# Interface variants of a minibinder against ribosomal protein uL29

The target was large ribosomal subunit protein uL29.

Target sequence: MKANEIRDLTTAEIEQKVKSLKEELFNLRFQLATGQLENTARIREVRKAIARMKTVIREREIAANK

Starting binder sequence: SEDEEDETPEERRIFREMSKIQDEGQKEFKALMKELRKAPPGSKEAKKIEKEILKFYKRDFKEASAVLDPNPEEAADEIVKVGEKNRKALR

A model of the two together, with the target as the first chain:
Amino acid sequence: MKANEIRDLTTAEIEQKVKSLKEELFNLRFQLATGQLENTARIREVRKAIARMKTVIREREIAANK
Amino acid sequence: SEDEEDETPEERRIFREMSKIQDEGQKEFKALMKELRKAPPGSKEAKKIEKEILKFYKRDFKEASAVLDPNPEEAADEIVKVGEKNRKALR
Repeated sequence: MKANEIRDLTTAEIEQKVKSLKEELFNLRFQLATGQLENTARIREVRKAIARMKTVIREREIAANK
Repeated sequence: SEDEEDETPEERRIFREMSKIQDEGQKEFKALMKELRKAPPGSKEAKKIEKEILKFYKRDFKEASAVLDPNPEEAADEIVKVGEKNRKALR
């Protein structure tokens, strides 16, 4: 998910997406460990999306504490 | 690539820290899966290993999420709740 798309979401919507992505990442890593997942690109994509979403949440928290 | 222009230094740091923790944990998880395959299916040994795999994954994910949040207790609780809710969903 691109940064500009994330910024259109409310913080609550971003938190819900982070929860969903954490669940997906858990499932992907389970598939990787059992030898069922051959392509790790989705794992990397999900990790990047989580990192971006948490960064946006943190930026909003910092701005709100001014 | 597309991620080089949208990625901030903080995003890169969070991504690297999460990846580091989870990739190290992935090695231990693979080792546990190897031991599980040696245990007789449905045995007490197999069930014990399965519990350790799930426990390890939850801890590993909790530690990676703590890098994302300034409040580690909240992150840990969130992972446990997500795992419990998303197992068969209450629908």

All structures and effects on binding were computed rather than measured.

## 1. Leu68Tyr and Asn86Ala

The binder edits Leu68Tyr in helix 2 and Asn86Ala in helix 3 were expected to enhance affinity greatly. Leucine had touched only target Lys54, whereas the larger tyrosine also reached Lys22 and Ile50. Position 86 shifted from target Glu23 to Phe26 and Phe30. Broader nonpolar contact probably helped, although neither edit was tested alone. This variant became the template, the running best on which further edits were made.

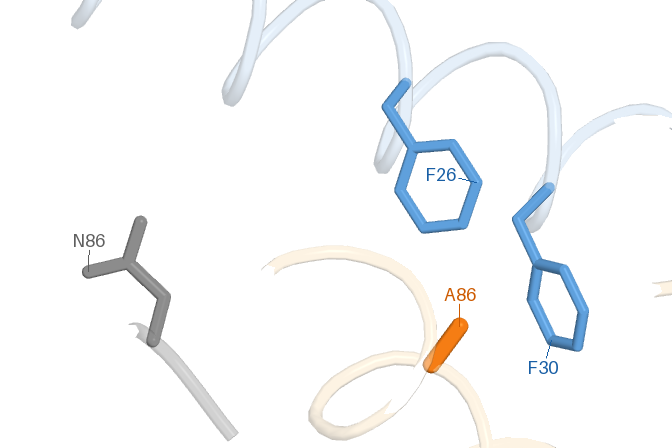
Asn86Ala near target Phe26 and Phe30, with the old side chain overlaid in gray, the new one in orange and target residues in blue. These views use one predicted model apiece and draw its polar contacts as dashes; only those that persist from model to model count as bonds in the text.

## 2. Asp3Gln, Glu10Thr and Val82Met

Together, Asp3Gln, Glu10Thr and Val82Met were computed to be neutral, and the template was retained. In the binder's N-terminal loop, Gln3 gave up a salt bridge to target Arg52, while Thr10 in helix 1 preserved contact with target Thr55. Met82 in helix 3 extended beyond target Phe26 to Glu23. Small gains and losses may have canceled.

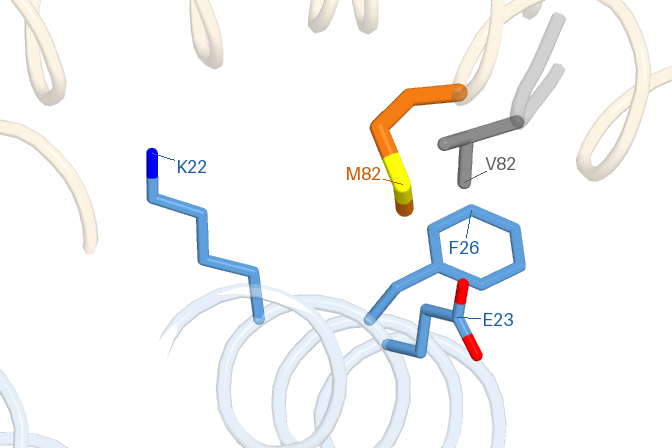
Val82Met, overlaid near target Lys22, Glu23 and Phe26.

## 3. Asp3Glu and Phe15Ile

With Asp3Glu and Phe15Ile, the design was far less likely to bind, by the model. Phe15 in binder helix 1 had lain against target Arg44, Arg47 and Lys48, but isoleucine reached only Lys48 and Ala51. A broad ring probably covered these long side chains better, although binder position 3 also lost its salt bridge to target Arg52.

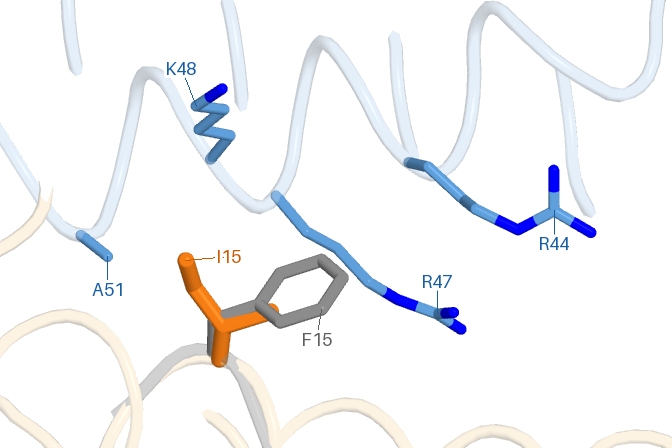
Phe15Ile with target Arg44, Arg47, Lys48 and Ala51.

## 4. Glu2Ile, Glu78Leu and Leu90Ile

No appreciable change in affinity was expected from Glu2Ile, Glu78Leu and Leu90Ile, which were not kept. Binder position 2 had no lasting contact in either form. In helix 3, position 78 moved from target Lys19 to Glu23, and position 90 lost target Phe30. The added hydrophobic groups apparently found no nonpolar partner.

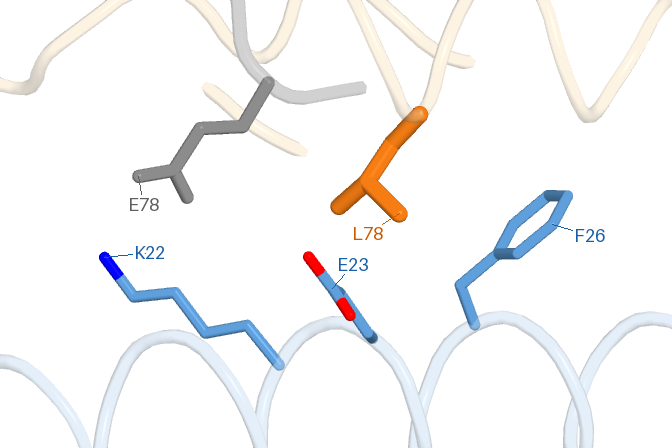
Glu78Leu, overlaid near target Lys22, Glu23 and Phe26.

## 5. Asp3Leu and Ser19Glu

The pair Asp3Leu and Ser19Glu was computed to be strongly unfavorable. Binder Leu3 could not maintain the salt bridge to target Arg52. Ser19 in helix 1 had rested against target Arg47, whereas glutamate only grazed Arg44 and Arg47, forming no salt bridge despite its complementary charge. Either loss could have contributed.

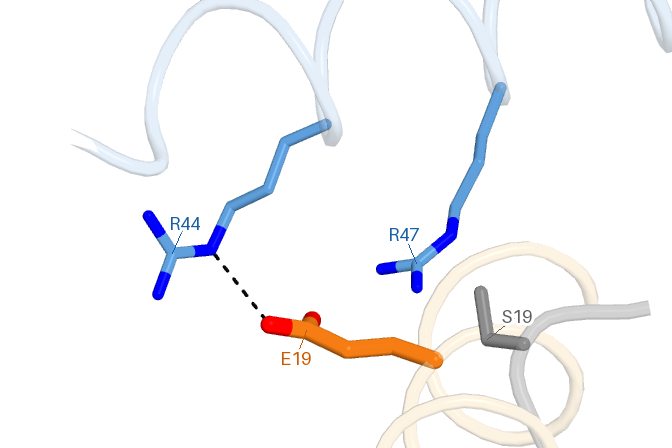
Ser19Glu beside target Arg44 and Arg47.

## 6. Phe29Leu, Ala86Asn and Arg87Leu

Combining Phe29Leu, Ala86Asn and Arg87Leu was expected to enhance affinity, and this variant became the template. Leu29 in helix 1 kept target Ala33 but lost Phe30. In helix 3, the restored Asn86 hydrogen-bonded to target Asn27, and Leu87 met target Phe30 where arginine had made no stable contact. The helix 3 gains may have outweighed the loss of the ring.

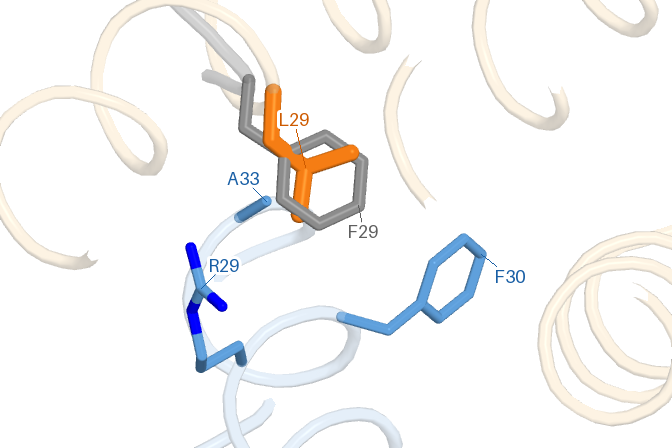
Phe29Leu with target Arg29, Phe30 and Ala33.

## 7. Asp6Glu, Val82His and Asn86Gln

The variant carrying Asp6Glu, Val82His and Asn86Gln was about as likely to bind as the template, by the model, and was set aside. Binder position 6 remained peripheral. Binder His82 added hydrogen bonds to target Asn27 and the Glu23 backbone, while position 86 lost its own bond to Asn27, suggesting an even exchange.

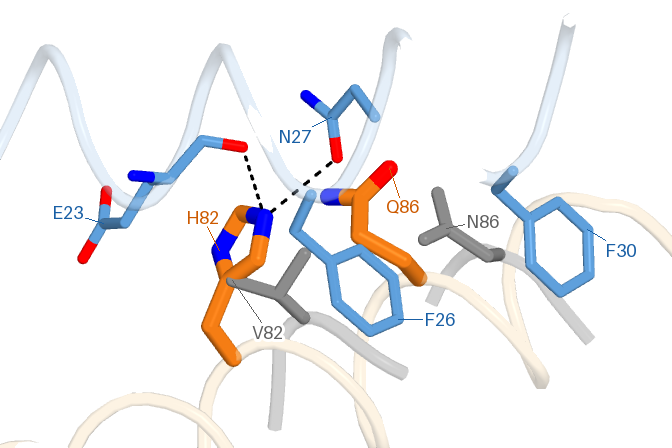
Val82His and Asn86Gln with target Glu23, Phe26, Asn27 and Phe30.

## 8. Glu5Tyr, Glu7Leu and Ile79Leu

Reduced affinity was expected from Glu5Tyr, Glu7Leu and Ile79Leu. Binder position 5 stayed free of the target, and Leu79 in helix 3 retained target Glu23 and Phe26. The loop residue Leu7 settled against target Lys48 and Arg52, but binder Glu11 lost its salt bridge to Arg52. Removing negative charge near this basic patch may have been costly.

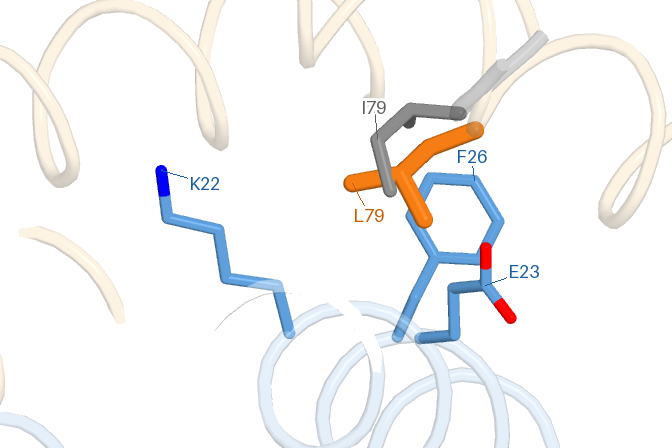
Ile79Leu beside target Lys22, Glu23 and Phe26.

## 9. Arg37Tyr and Val82Arg

Arg37Tyr with Val82Arg was computed to be unfavorable. Arg37 in binder helix 1 had hydrogen-bonded to the backbone of target Thr34, whereas tyrosine found no lasting partner. Binder Arg82 turned a contact with target Glu23 into a salt bridge and reached Phe26, but binder Phe61 lost that ring. The new charge pair apparently did not cover these losses.

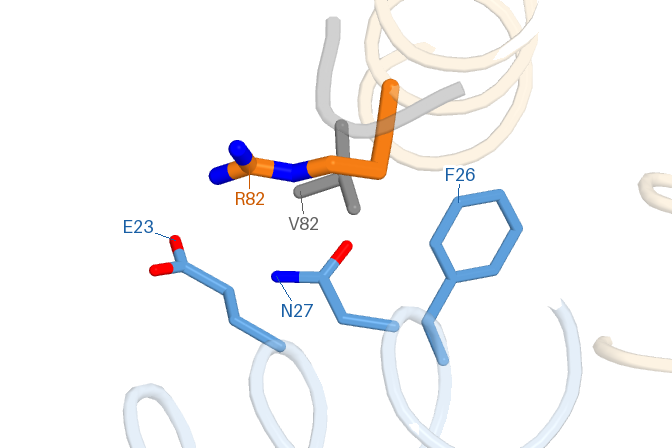
Val82Arg with target Glu23, Phe26 and Asn27.

## 10. Met18Glu and Ser19Asn

The helix 1 edits Met18Glu and Ser19Asn were expected to reduce affinity sharply. Methionine had fitted against target Arg47 and Ile50, which glutamate scarcely reached. Binder Asn19 kept contact with target Arg47 and added a hydrogen bond. Placing a charge in a partly nonpolar site at position 18 was therefore the likelier cause.

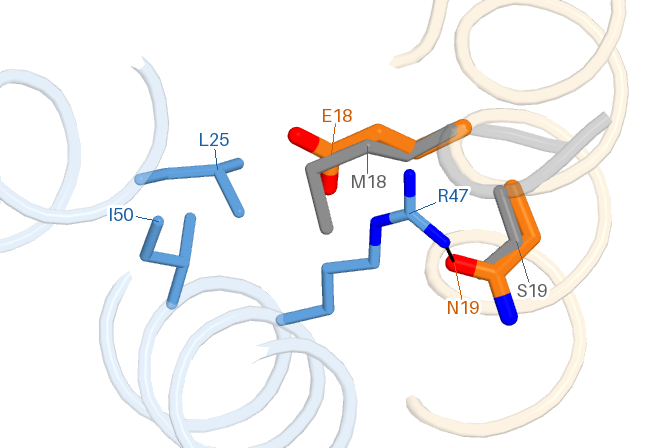
Met18Glu and Ser19Asn with target Leu25, Arg47 and Ile50.

## 11. Ile14Asn and Asp69Glu

By the model, Ile14Asn and Asp69Glu made the design much less likely to bind. Position 14 in helix 1 still touched target Ala51, but a polar amide probably suited that methyl group poorly. Binder loop residue 69 kept its salt bridge to target Lys22 and lost the one to Lys54, while binder Tyr68 parted from target Ile50.

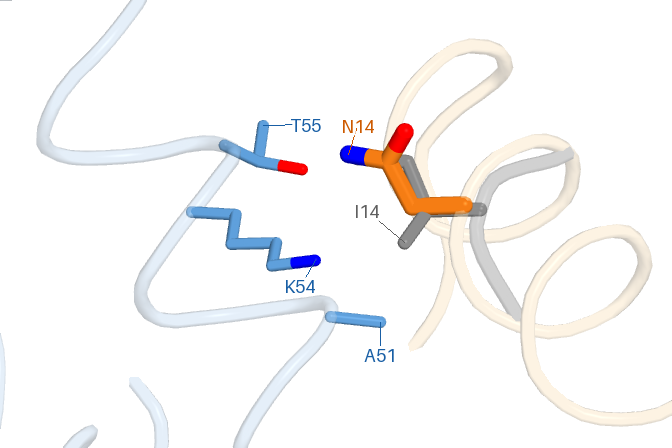
Ile14Asn near target Ala51, Lys54 and Thr55.

## 12. Leu29Phe and Phe61Glu

Leu29Phe and Phe61Glu were computed to be favorable, and both entered the template. Where leucine had touched only target Ala33, the restored ring also met Phe26, Arg29 and Phe30. Glu61 in helix 2 preserved contact with target Lys22 and Phe26 and added a salt bridge to the lysine. Binder Ser65 and Lys85 gained polar links to target Lys22 and Glu23, respectively. Both packing and charge pairing plausibly contributed.

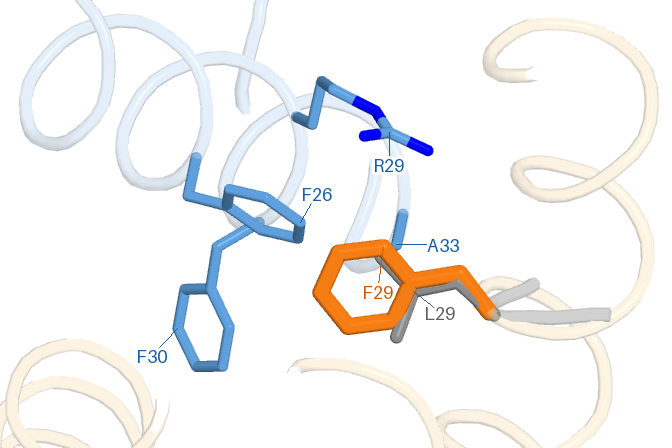
Leu29Phe with target Phe26, Arg29, Phe30 and Ala33.

## 13. Glu5Arg, Glu7Phe and Phe56Asn

The combination of Glu5Arg, Glu7Phe and Phe56Asn was expected to reduce affinity. Binder positions 5 and 56 lost only marginal contacts. Phe7 lay against target Lys48 and Arg52, and, as with Leu7, binder Glu11 lost its salt bridge. A less acidic loop may again have suited this basic surface poorly.

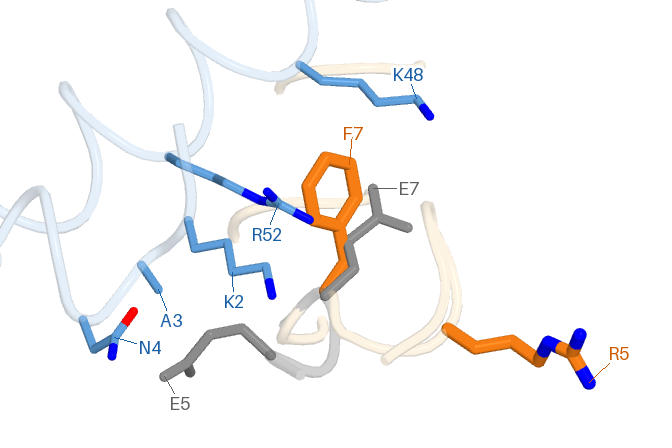
Glu7Phe and Glu5Arg with target Lys2, Ala3, Asn4, Lys48 and Arg52.

## 14. Glu4Asp and Asp23Glu

The computed effect of Glu4Asp and Asp23Glu was negligible, so the template stood. Binder position 4 lost only a glancing contact with target Lys2, and position 23 in helix 1 kept its salt bridge to target Arg47. Side-chain length seemed to matter little there when charge was preserved.

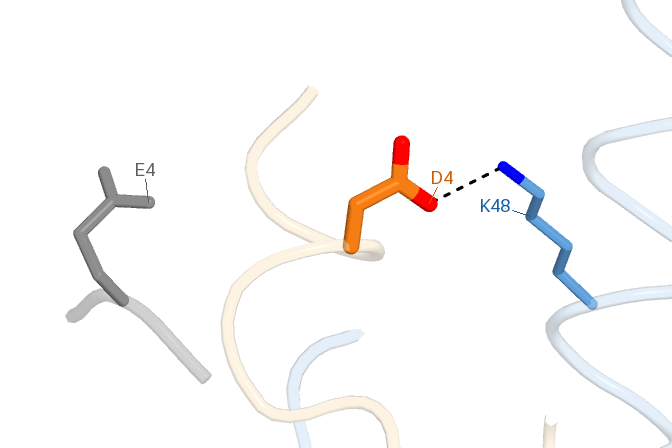
Glu4Asp, overlaid near target Lys48.

## 15. Asp3Glu, Gln26Ile and Phe29Leu

A large reduction in affinity was expected from Asp3Glu, Gln26Ile and Phe29Leu. Gln26 in binder helix 1 had hydrogen-bonded to the backbone and side chain of target Arg29, which isoleucine could only lean against. Binder Leu29 retained just target Ala33, and position 3 lost a backbone hydrogen bond to target Lys2. The losses around target Arg29 may have compounded one another.

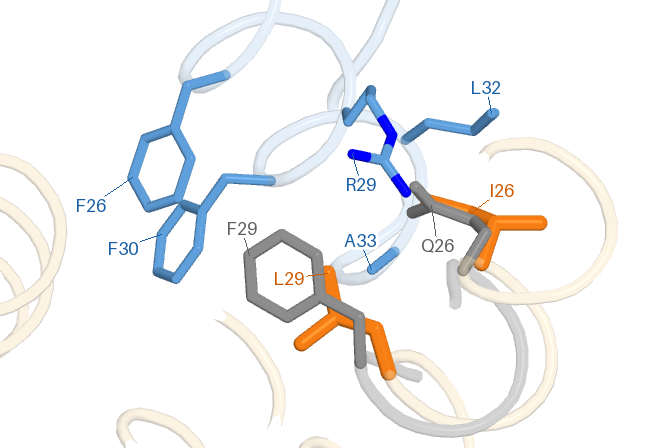
Phe29Leu and Gln26Ile with target Phe26, Arg29, Phe30, Leu32 and Ala33.

## 16. Glu5Leu, Phe29Val and Asn86Trp

With Glu5Leu, Phe29Val and Asn86Trp, binding was less likely, by the model. Binder position 5 lost only faint contacts, and Trp86 spread from target Phe30 to Phe26 and Asn27. The small Val29, however, merely brushed target Ala33. The added ring in helix 3 apparently could not replace the one removed from helix 1.

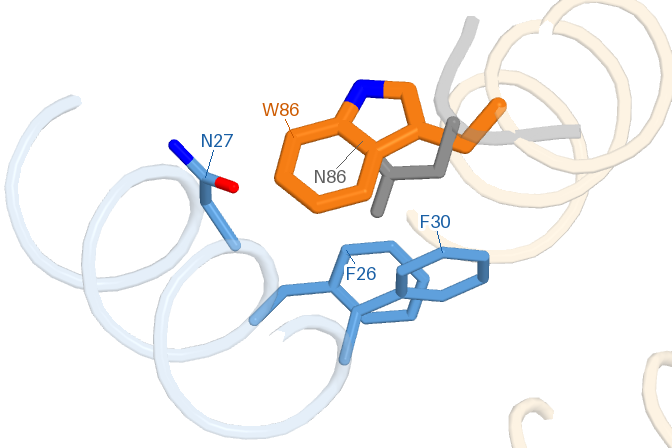
Asn86Trp beside target Phe26, Asn27 and Phe30.

## 17. Gln22Glu and Asp60Trp

Gln22Glu in helix 1 and Asp60Trp in helix 2 were computed to be highly unfavorable. Position 22 exchanged hydrogen bonds with target Arg29 and Arg47 for salt bridges. Position 60 lost its salt bridge to target Arg29 and its contact with Phe26, and binder Gln26 lost its bond to the Arg29 side chain. The arrangement of partners around this arginine may have mattered more than new charge pairs.

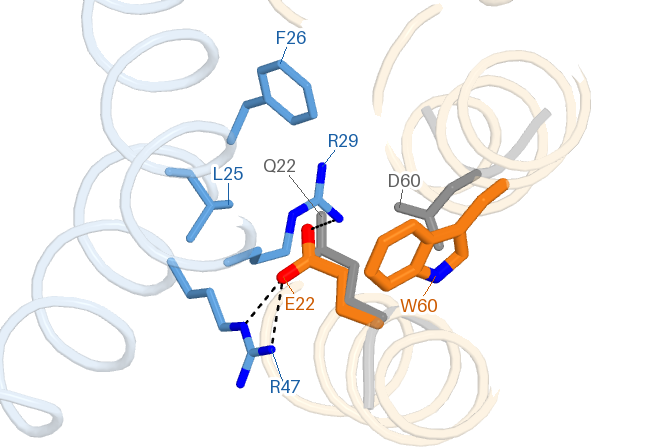
Gln22Glu and Asp60Trp with target Leu25, Phe26, Arg29 and Arg47.

## 18. Gln26Glu and Tyr57Phe

Together, Gln26Glu and Tyr57Phe were expected to reduce affinity. Binder Glu26 stayed against target Leu32 but lost the hydrogen bonds to Arg29; unlike glutamine, a carboxylate has no hydrogen to donate to a backbone carbonyl. This probably outweighed the wider reach of Phe57 in helix 2, which touched target Phe30 in addition to Phe26.

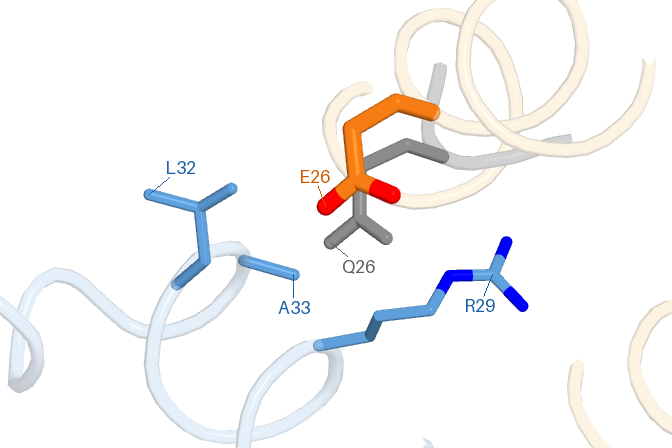
Gln26Glu near target Arg29, Leu32 and Ala33.

## 19. Glu11Gln and Gln26Tyr

The variant with Glu11Gln and Gln26Tyr was far less likely to bind, by the model. Gln11 in helix 1 stayed against target Arg52 and Thr55 but lacked the charge for the salt bridge. Binder Tyr26 left target Arg29, hydrogen-bonding instead to the Leu32 backbone and touching Ala33. Both lost arginine interactions may have contributed.

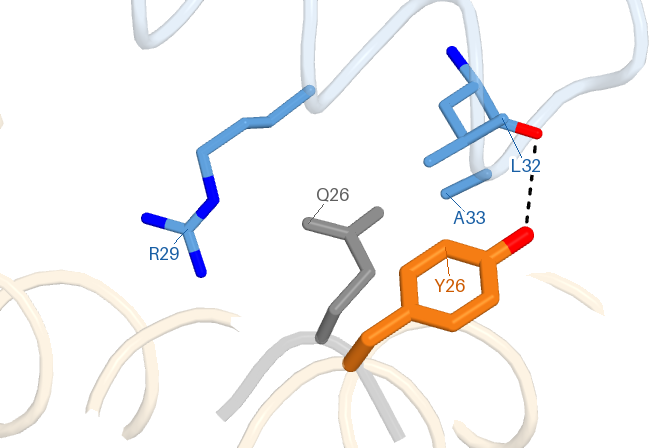
Gln26Tyr near target Arg29, Leu32 and Ala33.

## The best design and the preferences of uL29

Variant 12 was the best overall. It had a confidently predicted interface and was far more likely to bind than the starting design, by the model. Its net edits were Phe61Glu, Leu68Tyr and Arg87Leu, since positions 29 and 86 had reverted.

Final binder sequence: SEDEEDETPEERRIFREMSKIQDEGQKEFKALMKELRKAPPGSKEAKKIEKEILKFYKRDEKEASAVYDPNPEEAADEIVKVGEKNLKALR

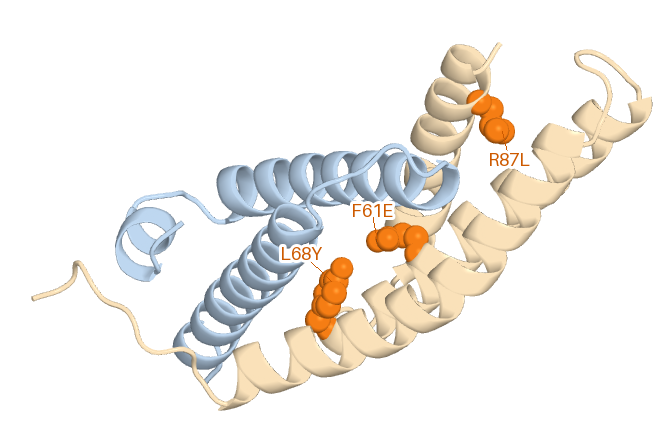
The final complex, with the target in pale blue, the binder in pale orange and side chains that differ from the start as orange spheres.

Because edits came in groups, preferences at single positions remained inferences. In binder helix 1, the predictions favored nonpolar Ile14 and Met18 against target Ala51 and Ile50, and aromatic Phe15 across target Arg44, Arg47 and Lys48. Binder Phe29 gave the broadest contact around target Phe26 and Phe30, although leucine appeared there in one improved variant. In helix 2, a large aromatic residue at position 68 spanned target Lys22, Ile50 and Lys54.

Around this core, the predictions favored neutral amides at binder positions 22 and 26 and an acid at 60, all engaging target Arg29. Acids at 11, 23 and 61 complemented target Arg52, Arg47 and Lys22, respectively, while helix 3 tolerated more variation. The predictions argued against polar residues at 14 or 18, a smaller side chain at 15, hydrophobic replacement of binder Glu7, and any disturbance of the polar network around target Arg29.